Q: A tyrosine on one strand of the target, an RHS repeat domain-containing protein from Pasteurellaceae, hydrogen-bonds to the backbone of a designed nanobody.

The target is: MFRYDKVGRLIEQRQWQMNDSGLANSQVISYQYDKNGNRTKLTLPNKDELRYLYYGSGYLSAIKYNDNLITEISRDKLHQEISRSQGV

The starting nanobody is: EVQLVESGGGLVQPGGSLRLSCTTSTSLSRLIQIGWYRQAPGKQRELVASIVINGRTKYADSMKGRFTISRDNARNTVFLEMNNLTTEDTAVYYCNAIRALLRPGFDQYWGQGTQVTVSS

Predicted structure:
């Protein structure tokens, strides 16, 4: 099941699981956006966060998992990718 | 695409120990989280233990002190050491991994599961 904000951007994704007894539970993923419409944060079912950092109108510069920088992208004056680092 | 292969399950007596292994088809440094879930018959799948990319670990309260998660980055392998097992620990144990995507999102991967049975 999906929920959207008033401008049509996905803000919540809910999945239902059935066990052997027919009982249901749900896993929730939520999303946040900046004023330019870039998706800036995902909140996982365990409440950990993926954060996407941008500059300008939407050029991805970094990804964080909670407080850990996991990806960093360097770009030139035309916003073309020069290099990319991955990992901790 | 990431493949996860579990091993080490089996039949053990109450009070016994088992060590589960999960080998991944990619470097562990490409995964933001990897860990273990279990599902007993008639129950929901539940977190057992996880380790995140910076090495921090998380355990469900009921496993605290009895189970230990660890990793060997050189072998792309994560371990679950289970001690003082009881019949309540009988379940299929699944390896789970999460990879962050450059297009905001994530992929989640599951292994096929390995059966742990605690019975006298």
């Amino acid at each position: 099941m999906f929920r959207y904000d008033k401008v049509g951007r996905l803000i919540e994704q809910r999945q239902w699981q059935m066990n052997d007894s027919g009982l249901a539970n749900s896993q929730v993923i939520s999303y946040q956006y900046d004023k330019n419409g870039n998706r800036t944060k995902l909140t996982l079912p365990n409440k950990d966060e993926l954060r996407y950092l941008y500059y300008g109108s939407g050029y991805l510069s970094a990804i964080k998992y909670n407080d850990n920088l996991i990806t960093e992208i360097s770009r030139d004056k035309l916003h073309q990718e020069i290099s990319r680092s991955q990992g901790v | 695409e990431v493949q996860l292969v579990e091993s080490g399950g089996g039949l053990v007596q109450p009070g016994g120990s088992l060590r589960l292994s999960c080998t991944t088809s990619t470097s562990l440094s490409r995964l933001i989280q990897i860990g273990w879930y279990r599902q007993a018959p008639g129950k929901q799948r539940e977190l057992v233990a996880s380790i995140v990319i910076n090495g921090r670990t998380k355990y469900a309260d009921s496993m605290k002190g009895r189970f230990t998660i660890s990793r060997d980055n050189a072998r792309n392998t994560v371990f679950l050491e289970m001690n003082n097992l009881t019949t309540e620990d009988t379940a299929v144990y699944y390896c789970n991994a999460i990879r962050a995507l450059l297009r905001p999102g994530f992929d989640q991967y599951w292994g096929q599961g390995t059966q742990v049975t605690v019975s006298s």

What surrounds that tyrosine?

A: Numbering each chain sequentially, it is target Y52, which meets CDR3. Binder F106 rests on target I29, L42 and L44, while CDR1 and CDR2 cover target Y65. All structures and outcomes here are computed predictions, untested by experiment.

Q: Binder L101 makes a backbone hydrogen bond to target Y52, which R103 grazes. Can you tell me whether L101I+R103F improves affinity?

A: No, predicted affinity drops sharply. No reliable pose emerges, so contacts cannot explain the loss. The starting design stays.

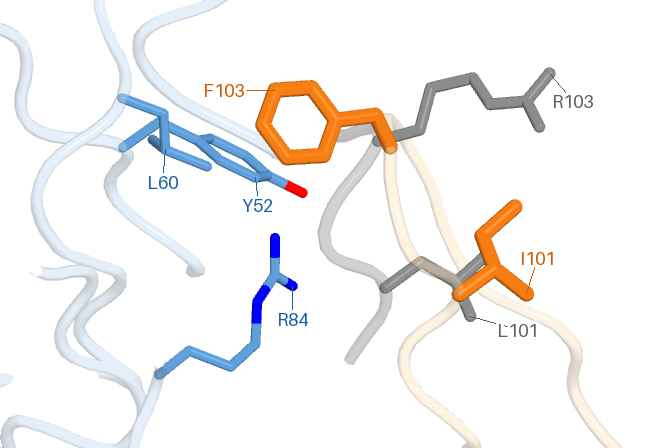
L101I+R103F is shown with old side chains in gray, new ones in orange, and target Y52, L60 and R84 in blue. Here and below, any dashes link polar atoms that lie close in one sampled model; the text counts only contacts that most of the models share.

Q: S29 has no steady contact, and L102 brushes target residues including L60 and R84. With S29H+L102I, is the complex more or less stable?

A: More stable, as modelled, making this the running best. H29 meets target V88 and I102 settles against L60 and R84; either could help.

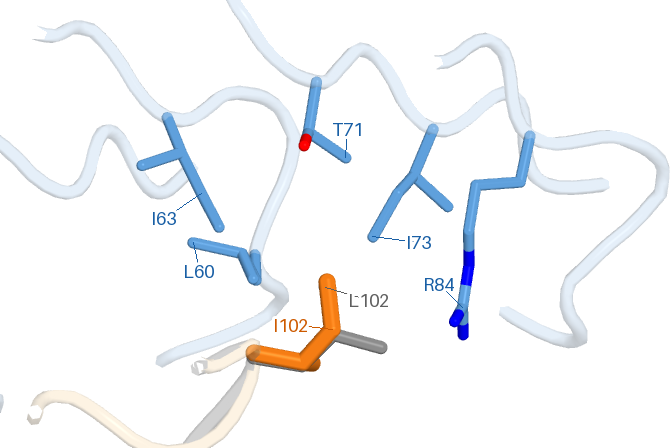
L102I is shown near target L60, I63 and R84.

Q: I98 has no lasting target contact. Is I98V a stronger or weaker candidate?

A: Stronger, the prediction suggests, and it carries forward. V98 also lacks a steady contact, but binder Q33 gains a hydrogen bond to target Y65, so the benefit may be indirect.

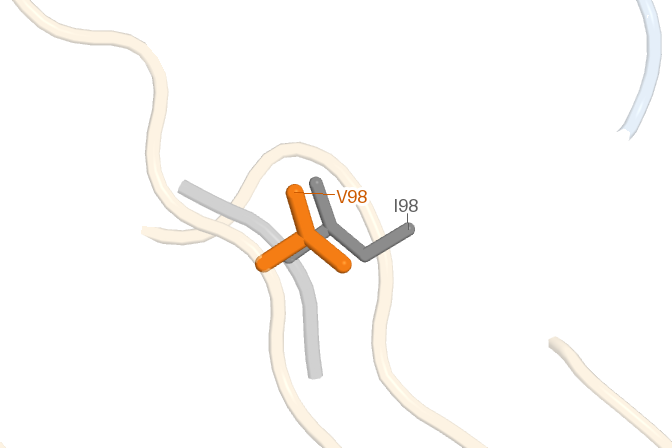
I98V is shown, with no target residue near enough to draw.

Q: Q33 hydrogen-bonds to target N46 and Y65, N54 grazes N68, and A100 rests on L50. Does Q33V+N54R+A100V reduce affinity?

A: Yes, it reduces predicted affinity. V33 lies against target Y65, R54 skims L69 and G87, and V100 adds I63 and I70. The extra packing may not repay the glutamine's lost bonds.

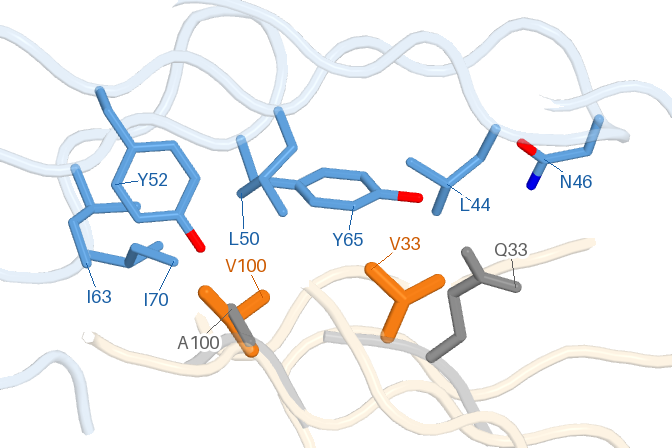
Q33V+A100V is shown with target N46, L50, Y65 and I70.

Q: Q33 keeps those bonds in the running best, I53 touches target Y65, and L101 bonds to Y52. Q33V+I53R+L101K would impair recognition. True?

A: Not true; predicted recognition stays steady, and the running best stands. V33 contacts target Y65, K101 keeps the backbone bond, and R53 hydrogen-bonds to Q86 and the I70 backbone. Binder R56 loses its salt bridge to target D48, so gains and losses may cancel.

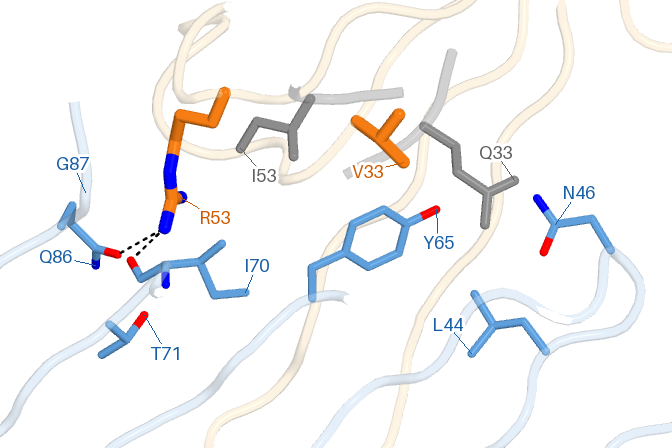
Q33V+I53R is shown with target Y65, I70 and Q86.

Q: I32 touches target L50 and Y65, I53 touches Y65, and R56 pairs with D48. Does I32A+I53R+R56G improve affinity?

A: Yes, predicted affinity improves, giving a new running best. A32 keeps target Y65, G56 grazes N68, and R53 hydrogen-bonds to I70, T71 and Q86. Binder Y37 gains a bond to target N46. The smaller side chains may let the nanobody reseat, though no change is isolated.

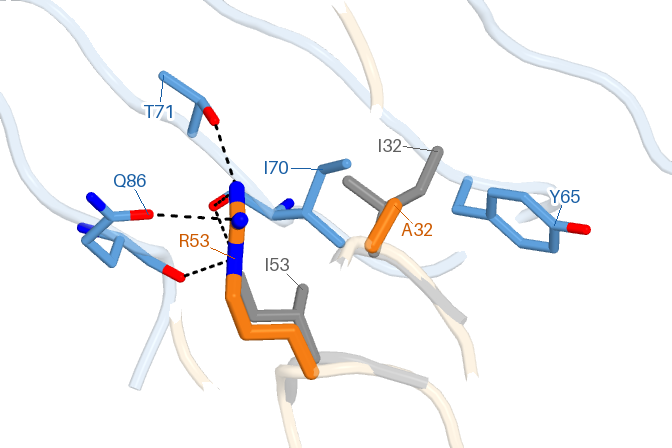
I32A+I53R is shown near target Y65, I70, T71 and Q86, with the old binder overlaid on the new pose.

Q: Q33 now rests on target Y65, L101 bonds to Y52, and I34 and R103 lack steady partners. Does Q33V+I34V+L101K+R103P make the complex more or less stable?

A: More stable in the prediction, and all four carry forward. These positions keep the same contacts, leaving the gain unexplained, although proline might stiffen CDR3 usefully.

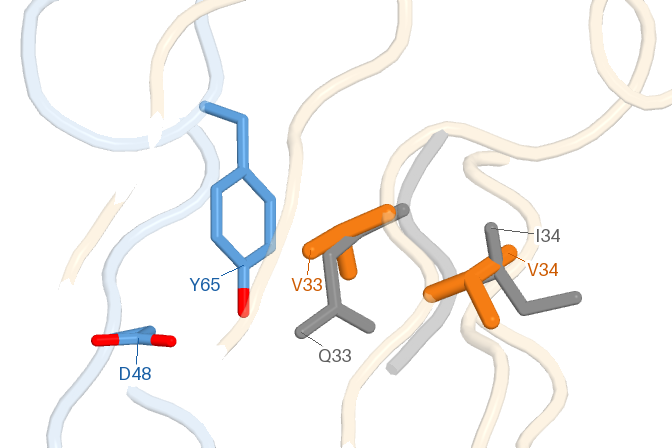
Q33V+I34V is shown with target D48 and Y65.

Q: R53 hydrogen-bonds to target T71 and the backbone of I70 and Q86. Is R53I a stronger or weaker candidate?

A: Neither; it is predicted to be equivalent, and R53 stays. I53 lies against target I70, Q86 and G87, suggesting that nonpolar packing can replace those bonds.

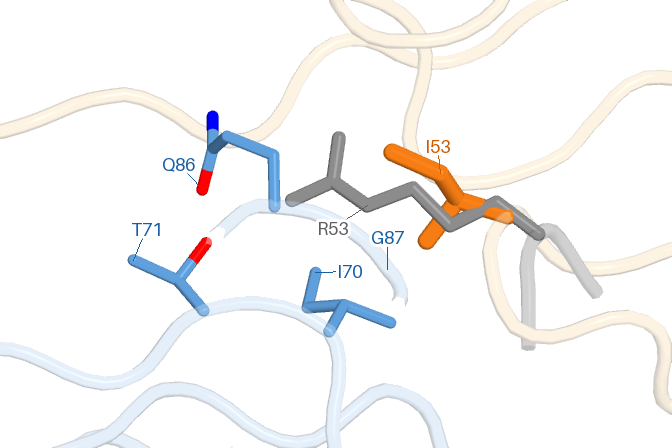
R53I is shown with target I70, T71, Q86 and G87.

Q: H29 grazes target Q86, R53 holds those bonds, and A100 touches L50. Does H29F+R53L+A100Y reduce affinity?

A: Yes, predicted affinity falls greatly. F29 has no steady partner and L53 only skims the target. Y100 adds packing against target I63 and I70 and bonds to T71 and Q86, but its bulk may displace CDR2.

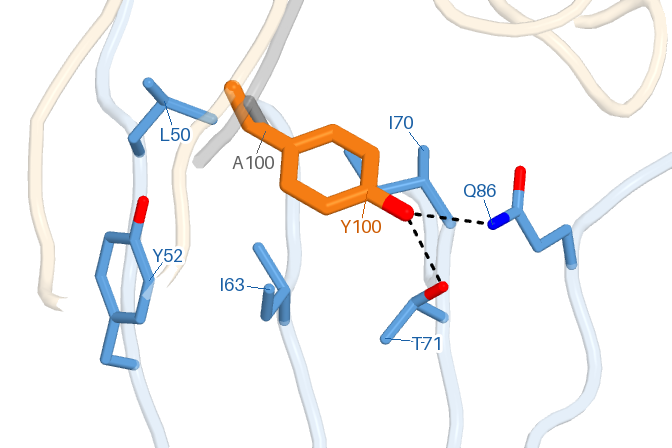
A100Y is shown among target L50, I63, I70, T71 and Q86.

Q: R30 lacks a steady contact, A32 grazes target Y65 and I70, V52 touches Y65 and N68, and I102 touches L60 and I63. R30N+A32I+V52F+I102L would impair recognition. True?

A: True, predicted recognition is severely impaired. N30 remains free, I32 presses on the residues alanine grazed, F52 keeps valine's partners, and L102 trades target I63 for Y52. Crowding around target Y65 is one possible cause.

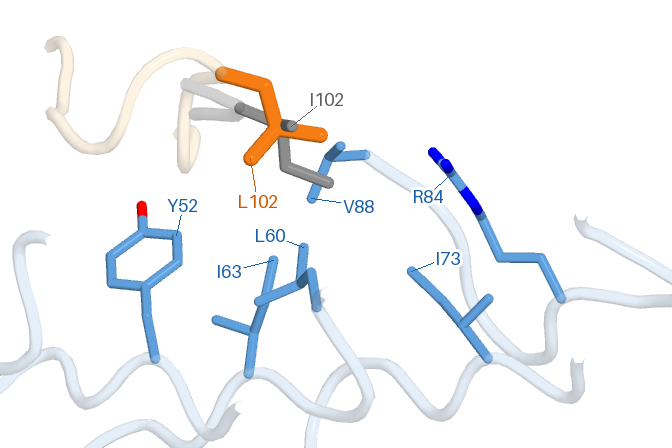
I102L is shown with target Y52, L60 and I63.

Q: R53 bonds to target I70, T71 and Q86, and K101 to Y52. Can you say whether R53E+K101W improves affinity?

A: No, expected affinity drops steeply, with no dependable pose. Charge reversal or tryptophan's bulk could be responsible.

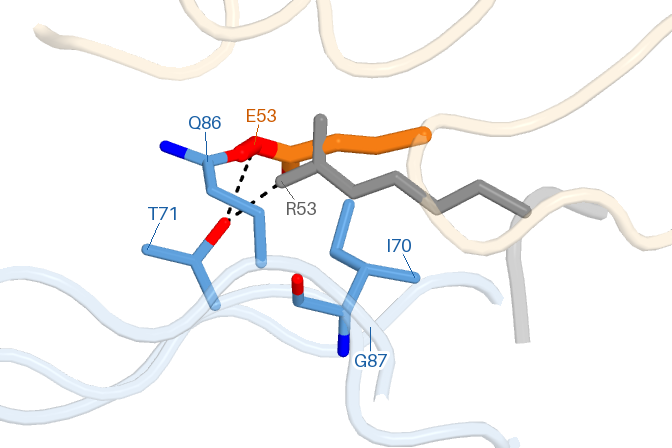
R53E is shown near target I70, T71 and Q86.

Q: V52 touches target Y65 and N68, K101 bonds to Y52, and P104 lies on R39 and Y52. With V52M+K101W+P104Y, is the complex more or less stable?

A: Far less stable, as computed, and the binder's placement is uncertain. Large aromatics may disrupt the CDR3 turn.

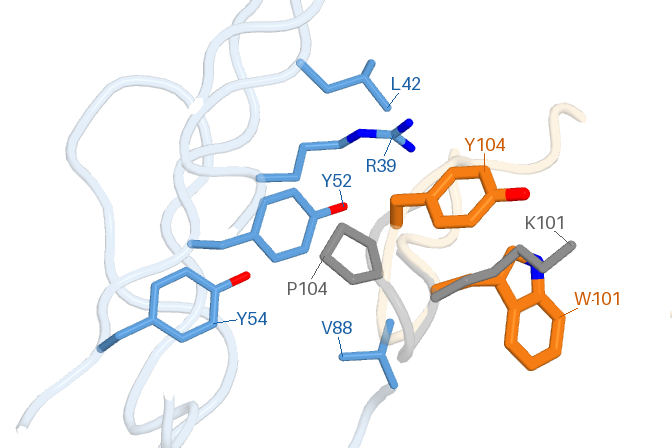
K101W+P104Y is shown with target R39, Y52 and Y54.

Q: I102 contacts target L60 and I63, P104 contacts R39 and Y52, and F106 contacts I29 and L44. Is I102M+P104R+F106M stronger or weaker?

A: Much weaker, by prediction. M102 keeps only target L60, R104 retains proline's contacts, and M106 adds L42 and L50. Binder K101 loses its bond to target Y52, so these flexible replacements may loosen the loop.

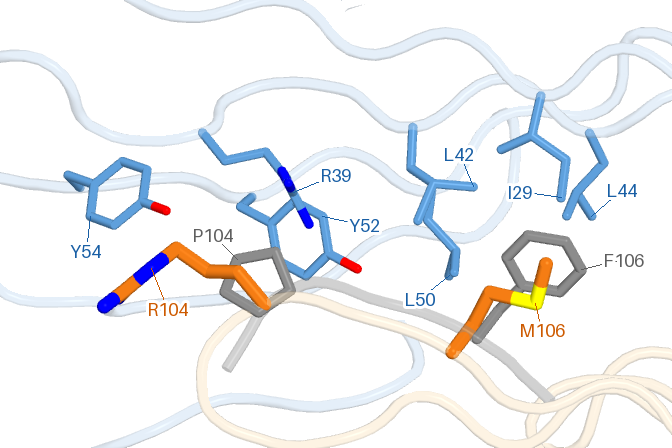
P104R+F106M is shown with target I29, R39, L44 and Y52.

Q: H29 brushes target Q86, R53 bonds around I70, and K101 bonds to Y52. Does H29S+R53I+K101L reduce affinity?

A: No, predicted affinity is about the same, and the running best remains. S29 still brushes target Q86, I53 covers I70, Q86 and G87, and L101 keeps the bond, presumably because it uses the backbone.

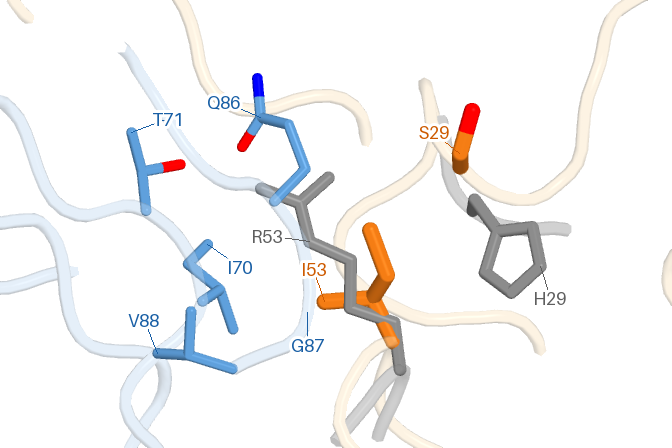
H29S+R53I is shown with target I70, Q86 and G87.

Q: A32 grazes target Y65 and I70, N54 hydrogen-bonds to N68, and the G105 backbone bonds to Y52. A32F+N54L+G105E would impair recognition. True?

A: True, modelled recognition suffers badly, leaving no trustworthy pose. Crowding, a lost polar group or the loss of glycine's backbone freedom could each contribute.

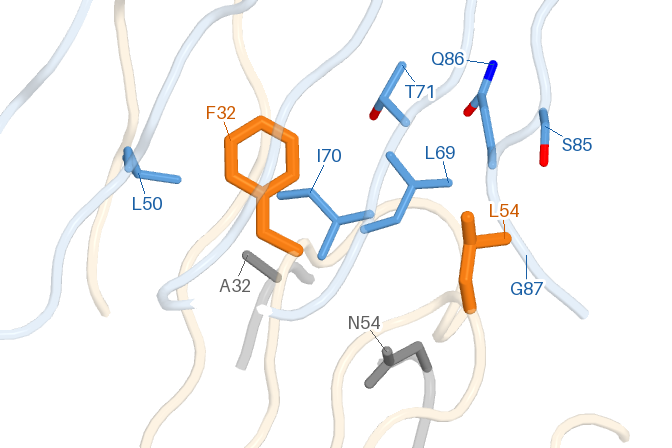
A32F+N54L is shown near target L50, L69 and I70.

Q: Q108 has no steady target partner. Does Q108T improve affinity?

A: No, predicted affinity is steady, and the change is not kept. T108 makes no lasting contact either, which probably explains it.

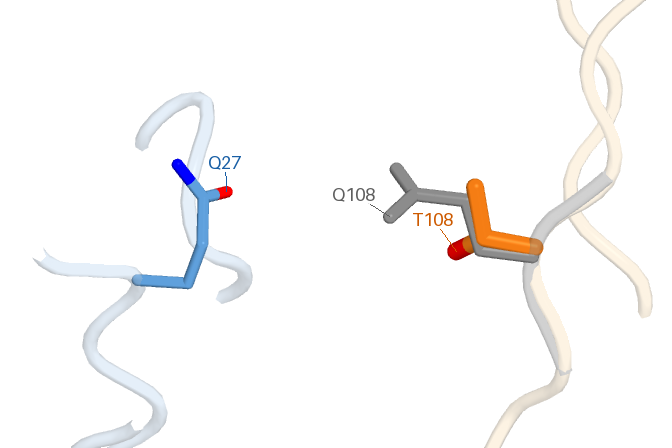
Q108T is shown with target Q27.

Q: Which design is best overall?

A: The one carrying S29H+I32A+Q33V+I34V+I53R+R56G+I98V+L101K+L102I+R103P. It is predicted to bind far better than the start, with moderate confidence in its interface.

Its sequence is: EVQLVESGGGLVQPGGSLRLSCTTSTSLHRLAVVGWYRQAPGKQRELVASIVRNGGTKYADSMKGRFTISRDNARNTVFLEMNNLTTEDTAVYYCNAVRAKIPPGFDQYWGQGTQVTVSS

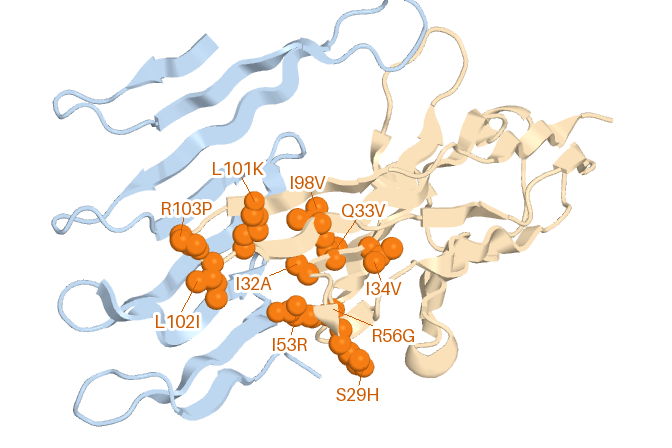
The whole complex shows the target in pale blue, the binder in pale orange, and side chains differing from the start as orange spheres.

Q: What does this target want from a binder?

A: The predictions favor a CDR3 whose backbone bonds to target Y52 through positions 101 and 105, and to R39 through P104. Lysine or leucine serves at 101. Nonpolar side chains cover the strands: binder V98 on target L44, A100 on L50, I102 on L60 and I63, and F106 on I29 and L44.

They also favor compact binder residues at 32, 33 and 52 around target Y65, and arginine or isoleucine at 53 against target I70 and Q86. Polar links join binder Y37, N54 and K58 to target N46, N68 and D48, respectively.

Variants with aromatics at binder 32, 52, 100 or 101, glutamate at 53, or replacements for P104, G105 or F106 fare poorly. Those changes all come in combinations, so each is a suspect rather than a proven cause.